Reshaping a minibinder against a DUF5615 protein

Our target is a DUF5615 domain-containing protein from Actinomycetes: MRFLCDQNVDTDVAATLRELGHEAWTAAEAGLSDVVDDELTVYAYNRKAALITHDVEFSRRRSRAVVGQHIWLRCTELEAAELLRTHIDEVVSLLEHGRDVWMKVSKDGLTLSRRWV

Our starting minibinder has 67 residues: SEARRAAVKQFAEAVFRVLDEAERRGLPDPDGEVTITLSPEFQEYLITNPDEEAQEALMAEFERQSQ

Structure prediction before any mutation:
Amino acid sequence: MRFLCDQNVDTDVAATLRELGHEAWTAAEAGLSDVVDDELTVYAYNRKAALITHDVEFSRRRSRAVVGQHIWLRCTELEAAELLRTHIDEVVSLLEHGRDVWMKVSKDGLTLSRRWV
Amino acid sequence: SEARRAAVKQFAEAVFRVLDEAERRGLPDPDGEVTITLSPEFQEYLITNPDEEAQEALMAEFERQSQ
């Protein structure tokens, strides 16, 4: 599966996803370090990549108008890679069954939304 | 393990069956959003029990969360 990490996601997340056999890169690697959230969302959608972010305001806006696959990692930046490693099978399986899925991932569980405007 | 990965795929199918059924019933979200939150314990229950009783429990939990 393909994943794009936004600017605030620890680079260990992309590295961990690649180690687990997925395609993963960062906004910086795509040359998008300073773009707004909407541009990053469109880029990820066009590349068929799930967008990963820690940003609560970005994620809350996207829950009402999700374009493509969106993953809100509700954890500290240092915990993100291990949290995903622990749950990656569930996350990937859920994303493979849905299109344009919004997901919140935390130690307390998974929240899924499917559908937007 | 391969057995667990297969069970996780069945779990994902079960979740989307519930979301699909909820959408078909027009269950309420003014924005057309269908949402469910799954605790780690409930996820494990669903992964280890791929049966109709678990499917019914998942639908009931969705309805409870949608109140």

The site pairs a target helix, carrying D89, E90, S93, L94 and H97, with a target strand running from L110 to R115, followed by W116. The binder's first helix lays F11, A12, V15 and F16 against target L94, while its D20 and E23 form salt bridges with target R114. Along the binder's strand, V34, I36 and L38 make backbone hydrogen bonds to target R114, L112 and L110.

All structures and outcomes here come from computed predictions rather than measurements. Each variant is built on the incumbent, our best design so far, and residues belong to the binder unless marked as the target's.

1. Variant V8->I, V34->I, T37->Y, L38->A is predicted to lower affinity sharply. The strand keeps its backbone pairing, and I34 reaches target W116. But Y37 trades a hydrogen bond with target T111 for one with the target's D108 backbone, and A38 gives up hydrophobic bulk. Either could be costly.

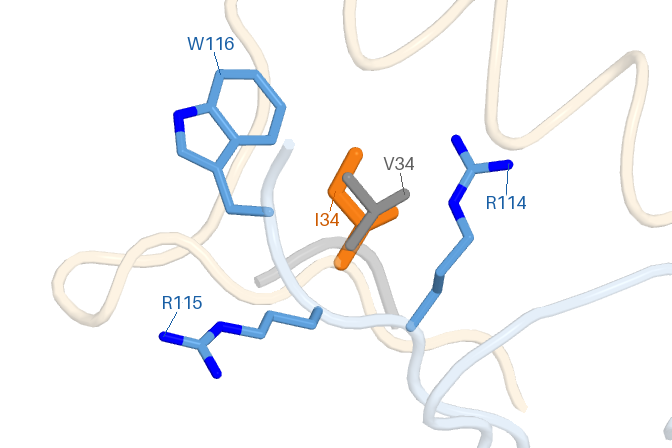
V34->I beside target R114, R115 and W116, with the old side chain gray, the new one orange and target residues blue. Throughout, dashed lines are the polar contacts of just the one model drawn; a bond that most other predictions lack is treated as absent in the text.

2. Next to the incumbent, the A12->T, E23->W, I36->Y variant is modelled to bind worse. T12 adds a hydrogen bond to target S93, and W23 replaces a salt bridge with packing against target R114 and W116. Y36 loses isoleucine's contact with target L112, which may outweigh the additions.

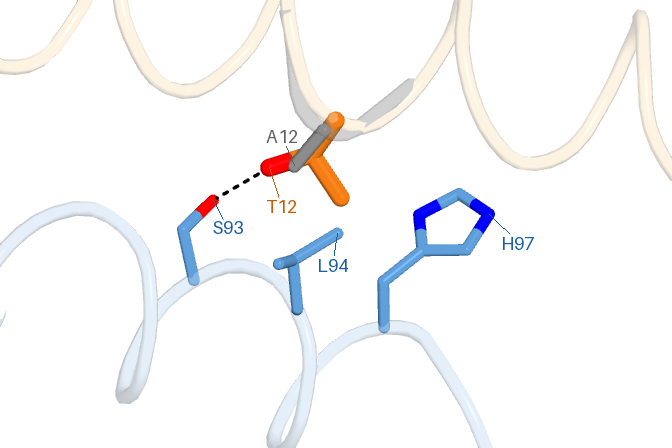
A12->T beside target S93, L94 and H97.

3. The F11->N, E33->S, L38->D variant, set against the incumbent, is a far weaker binder in the prediction. No reliable complex emerges, so we cannot read new contacts. F11 had rested against target E90 and L94, and L38 had paired with target L110; making both polar plausibly undermines a hydrophobic core.

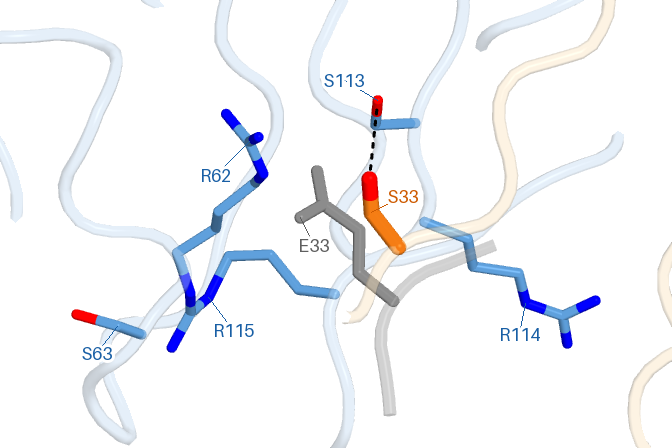
E33->S near target S63, S113 and R115.

4. Variant K9->R, F16->M, P28->L is predicted to enhance affinity and becomes the incumbent. In the first helix, R9 now leans on target H97, while flexible M16 keeps target L94, H97 and G98 but lets go of target V101 and R114. In the loop, L28 reaches target W116, where proline had no lasting contact. We cannot separate their contributions.

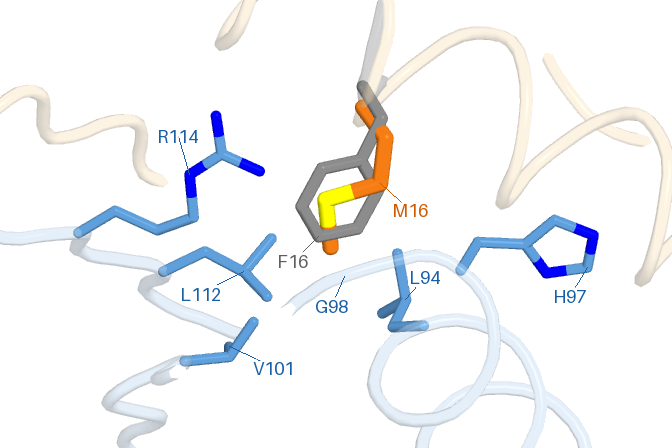
F16->M among target L94, H97, V101 and R114.

5. With A12->M, E13->V and V34->K, the design is expected to bind far worse than the incumbent. V13 drops a hydrogen bond to target H97, and K34 loses the backbone pairing with target R114. M12 extends toward target E90 as F11 loses target E90 and L94, suggesting that the larger side chain crowds its neighbor.

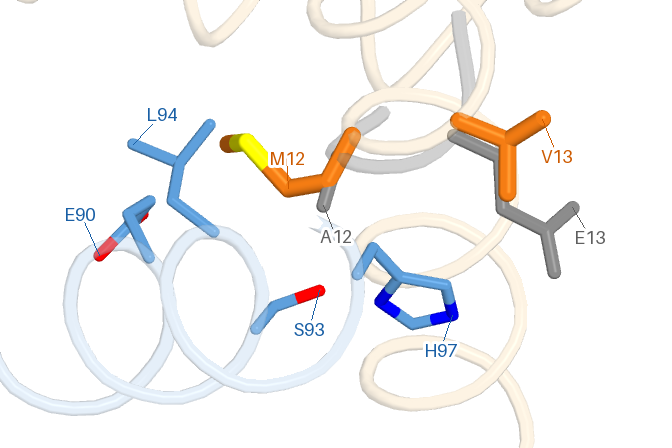
A12->M and E13->V facing target E90, S93, L94 and H97.

6. The R9->Q, L28->I, D31->L, L38->V variant is a weaker predicted binder than the incumbent. Q9 still meets target H97, but I28 only grazes target W116, and L31 finds little to hold. V38 preserves its backbone bond, so any cost there probably lies in the shorter, branched side chain.

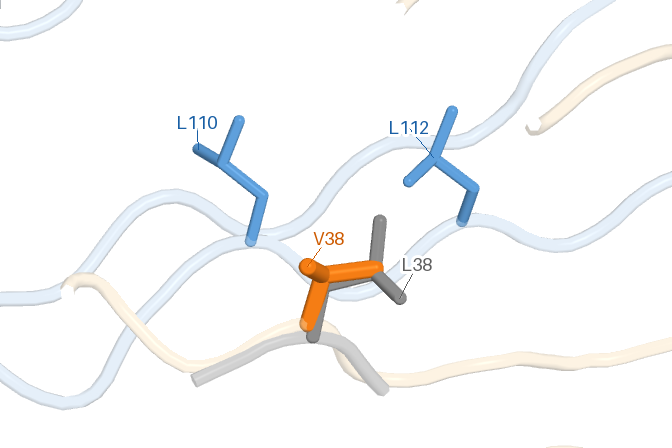
L38->V beside target L110 and L112.

7. Variant T35->L, I36->R, Q43->R is computed to lower affinity greatly. L35 cannot make threonine's hydrogen bond to target S113, R36 stops packing against target L112, and V34 comes unpaired. In the second helix, R43 leaves target L110 to hydrogen-bond with target H87. Charge seems a poor match for those two target leucines.

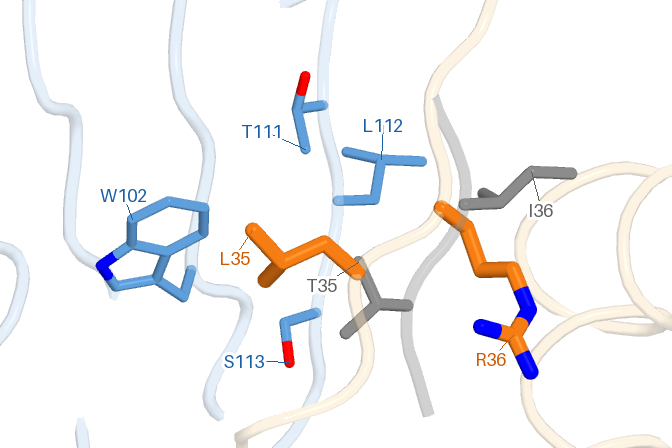
T35->L and I36->R with target W102, T111, L112 and S113.

8. Next to the incumbent, the L19->Q, D20->P, E23->Q, L38->I variant is predicted to bind much worse. Q19 gains a hydrogen bond to the backbone of target R114, but both salt bridges to that arginine disappear. Proline may also distort the first helix.

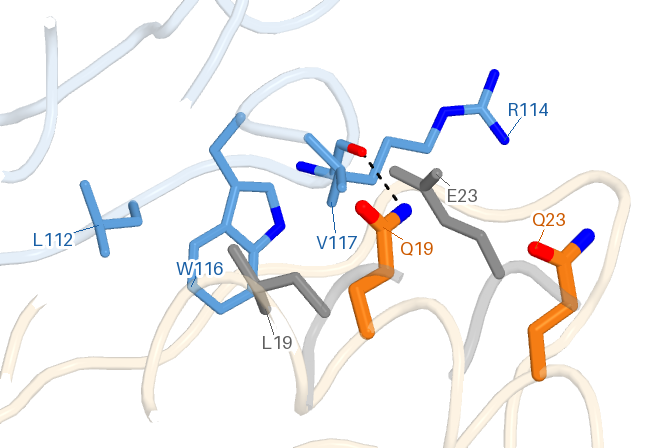
L19->Q and E23->Q near target R114, W116 and V117.

9. The F11->L, D31->Y, L38->Q variant is modelled as a far weaker binder than the incumbent, with no trustworthy placement on the target. D31 had little contact to lose. Suspicion falls instead on removing the aromatic ring from target L94 and again making position 38 polar.

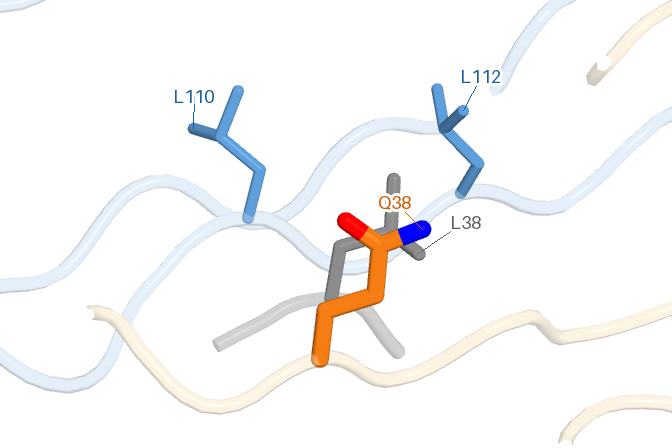
L38->Q with target L110 and L112.

10. Variant E23->I, E33->K, M59->R is predicted to raise affinity and takes over as incumbent. It surrenders salt bridges to target R114 and R115, yet I23 offers target W116 a nonpolar surface, and the long K33 side chain lies along target S63, S113 and R115. V15 and M16 also gain contact with target L112, so better packing may be the explanation. R59, in the third helix, has no steady partner on the target.

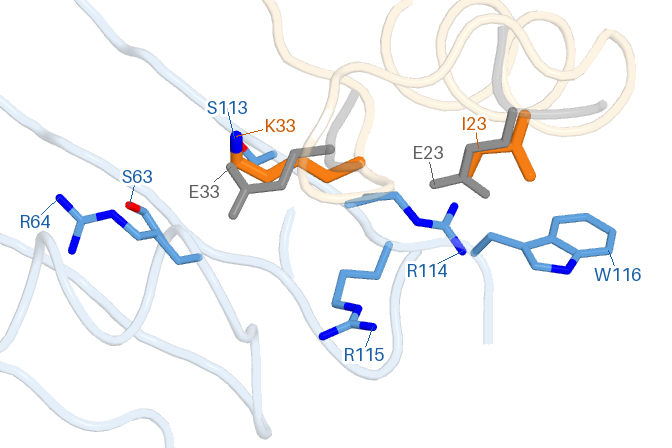
E33->K and E23->I with target S63, S113, R114, R115 and W116.

11. With I23->Y, I36->Y and T37->H, computed binding is worse than the incumbent's. Y23 retains target W116, and H37 adds hydrogen bonds to the target backbone at D108 and L110. As in variant 2, however, Y36 loses its packing against target L112, and extra hydrogen bonds apparently do not compensate.

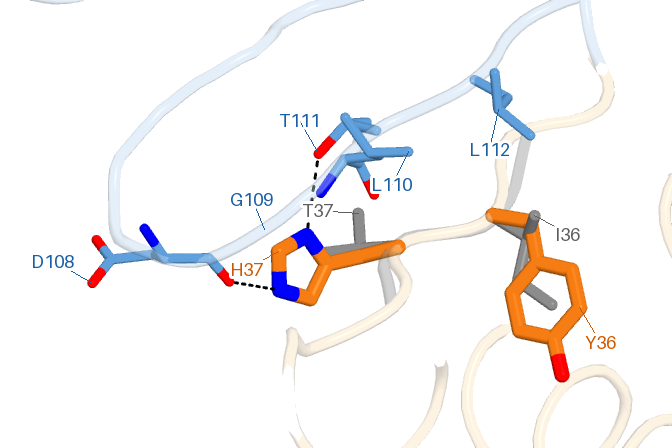
T37->H and I36->Y along target D108 through L112.

12. The A12->M, E13->N, D20->Q, I23->L variant, set against the incumbent, is expected to be a much weaker binder. N13 hydrogen-bonds to target H97 and L23 keeps target W116, but neutral Q20 forfeits the salt bridge to target R114. Once more, methionine at 12 coincides with F11 leaving target L94.

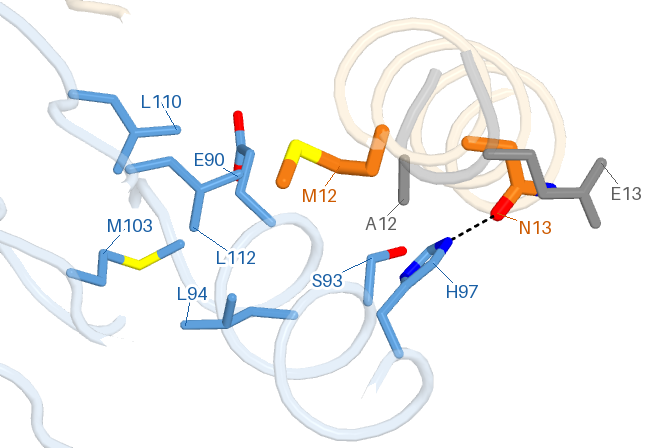
A12->M and E13->N opposite target E90, S93, L94 and H97.

13. Variant A12->G, L19->F, Q43->M is predicted to leave affinity about the same, so the incumbent stays. Tiny G12 makes a backbone hydrogen bond to target S93, F19 adds contact with target S113, and M43 settles against target E90 and L110. Meanwhile V15 and M16 lose target L112, so gains and losses may cancel.

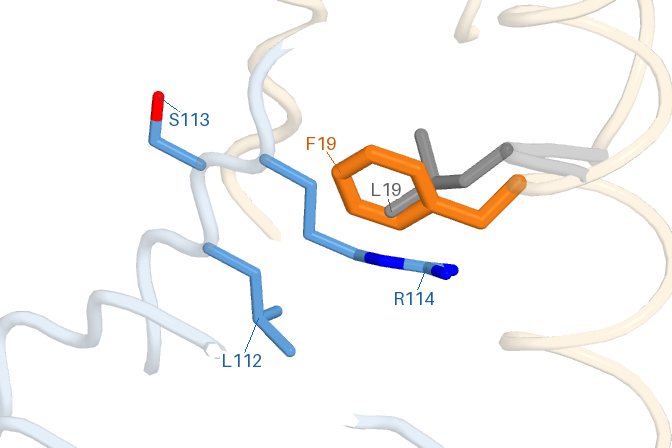
L19->F beside target L112, S113 and R114.

14. Next to the incumbent, the R9->T, I23->V, L28->V, L38->W variant is modelled to bind far worse. T9 touches target H97 and V23 retains target W116, but the binder shifts. W38 loses the backbone bond to target L110, and V34 pairs with target L112 instead of R114. Tryptophan is probably too bulky for the original strand alignment.

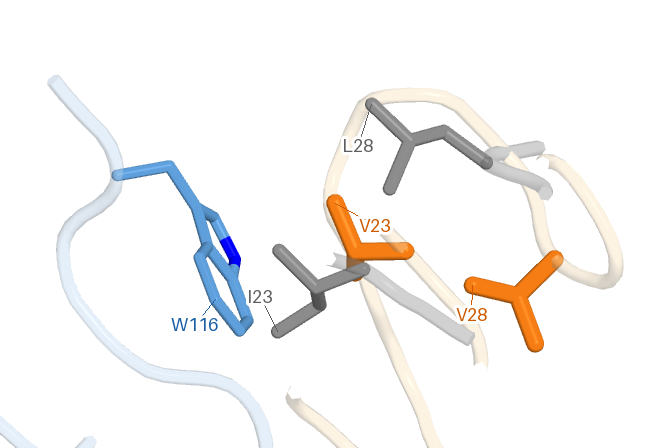
I23->V and L28->V near target W116, with the old binder overlaid on the variant's pose.

15. The V8->R, A12->H, S39->K variant is a far weaker predicted binder than the incumbent. R8 forms salt bridges with target D89 and E90, but R4 loses its own to target E90, and K39 remains peripheral. H12 puts a ring where alanine sat close to the target helix; crowding could explain why V15 and M16 shed contacts.

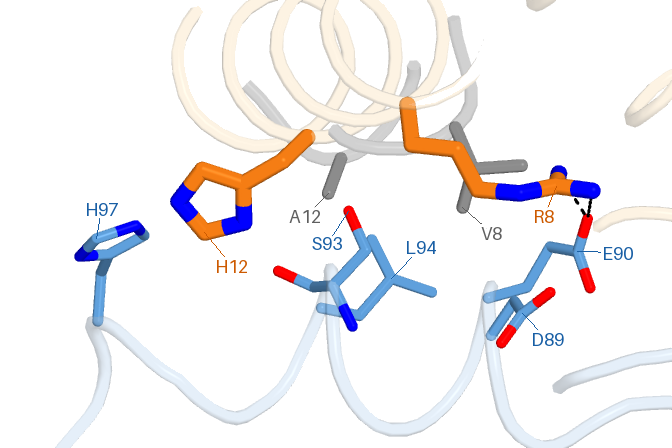
V8->R and A12->H facing target D89, E90, S93 and L94.

16. Variant R5->Y, D31->Q, L38->K is computed to lower affinity steeply, and its binding geometry is uncertain. Previously R5 only brushed target D89, and D31 rested on target R64. The likeliest problem is a charge at 38, beside target L110 and L112.

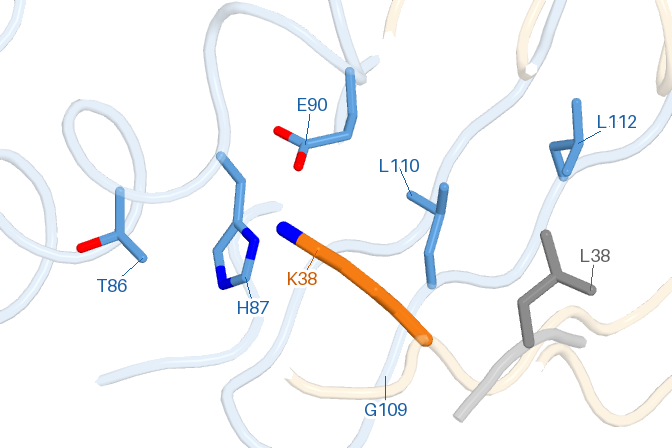
L38->K near target E90, L110 and L112, with the variant overlaid on the earlier design's pose.

17. With R5->E, R9->G and E63->A, the design is expected to bind about as well as the incumbent, which we keep. Both arginines had only skimmed the target helix, and position 63, in the binder's third helix, has no steady target contact before or after. That may explain the tolerance.

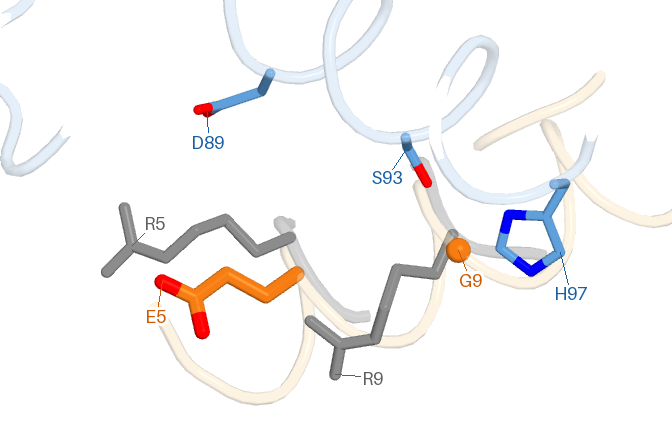
R9->G and R5->E near target D89, S93 and H97.

18. The V18->F, D31->E, Q43->M, I47->K variant, set against the incumbent, is a stronger predicted binder and replaces it. The longer E31 forms a salt bridge with target R64, and its backbone hydrogen-bonds to target R115. K47 turns simple contact with target E90 into a salt bridge, M43 lies against target E90 and L110, and F18 stays off the interface. Complementary charges plausibly help, though no swap is tested alone.

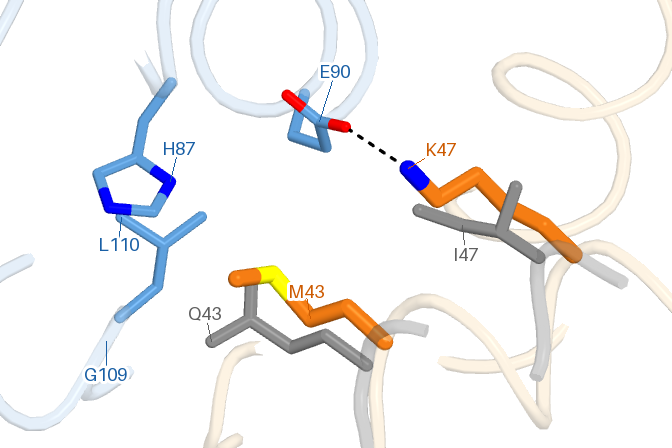
Q43->M and I47->K with target H87, E90, G109 and L110.

19. Variant E13->F, D20->L, L38->D is predicted to lower affinity severely, leaving no dependable structure of the complex. Position 13 had touched target H97, and leucine cannot reproduce D20's salt bridge to target R114. Aspartate at 38 again brings charge into hydrophobic surroundings, a likely cause shared with variant 3.

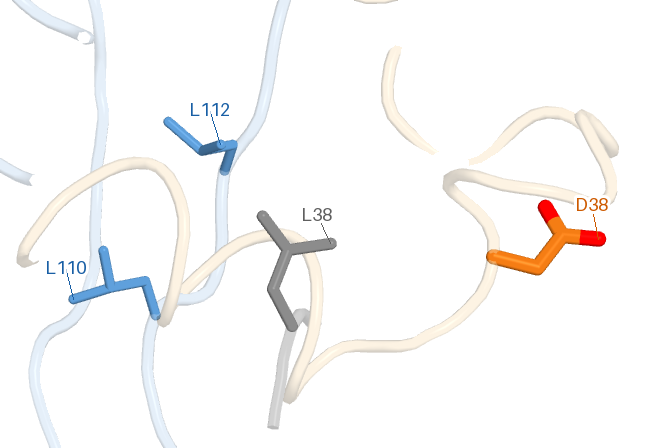
L38->D beside target L110 and L112, with the variant overlaid on the earlier design's pose.

The best design is variant 18, predicted to bind far better than the start. It carries K9->R, F16->M and P28->L from variant 4, E23->I, E33->K and M59->R from variant 10, and its own V18->F, D31->E, Q43->M and I47->K.

Here is its sequence: SEARRAAVRQFAEAVMRFLDEAIRRGLLDPEGKVTITLSPEFMEYLKTNPDEEAQEALRAEFERQSQ

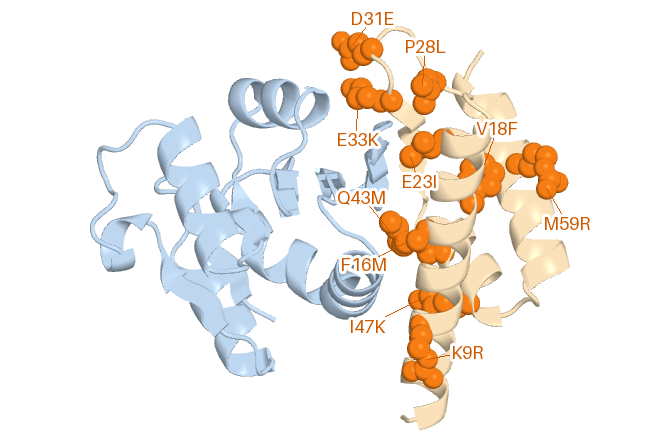
The final complex, with the target pale blue, the binder pale orange and side chains that differ from the start as orange spheres.

So what does this target want? The swaps come in groups, so each preference is an inference. The predictions favor a strand paired through V34, I36 and L38, with T35 and T37 hydrogen-bonding to target S113 and T111. Isoleucine at 36 covers target L112 where tyrosine and arginine do not. Every variant that replaces L38 fares worse, even with valine or isoleucine, and those with aspartate, glutamine or lysine there cannot be placed reliably.

On the first helix, the predictions favor hydrophobic F11, V15 and M16 around target L94, alanine or glycine at 12, aspartate at 20 for target R114, and nonpolar I23 against target W116. Around the edges, they favor E31 opposite target R64, K33 reaching target S63, and M43 and K47 beside target E90. They disfavor bulk at 12, losing the charge at 20, and trading the strand's pairing or hydrophobic side chains for extra polar contacts.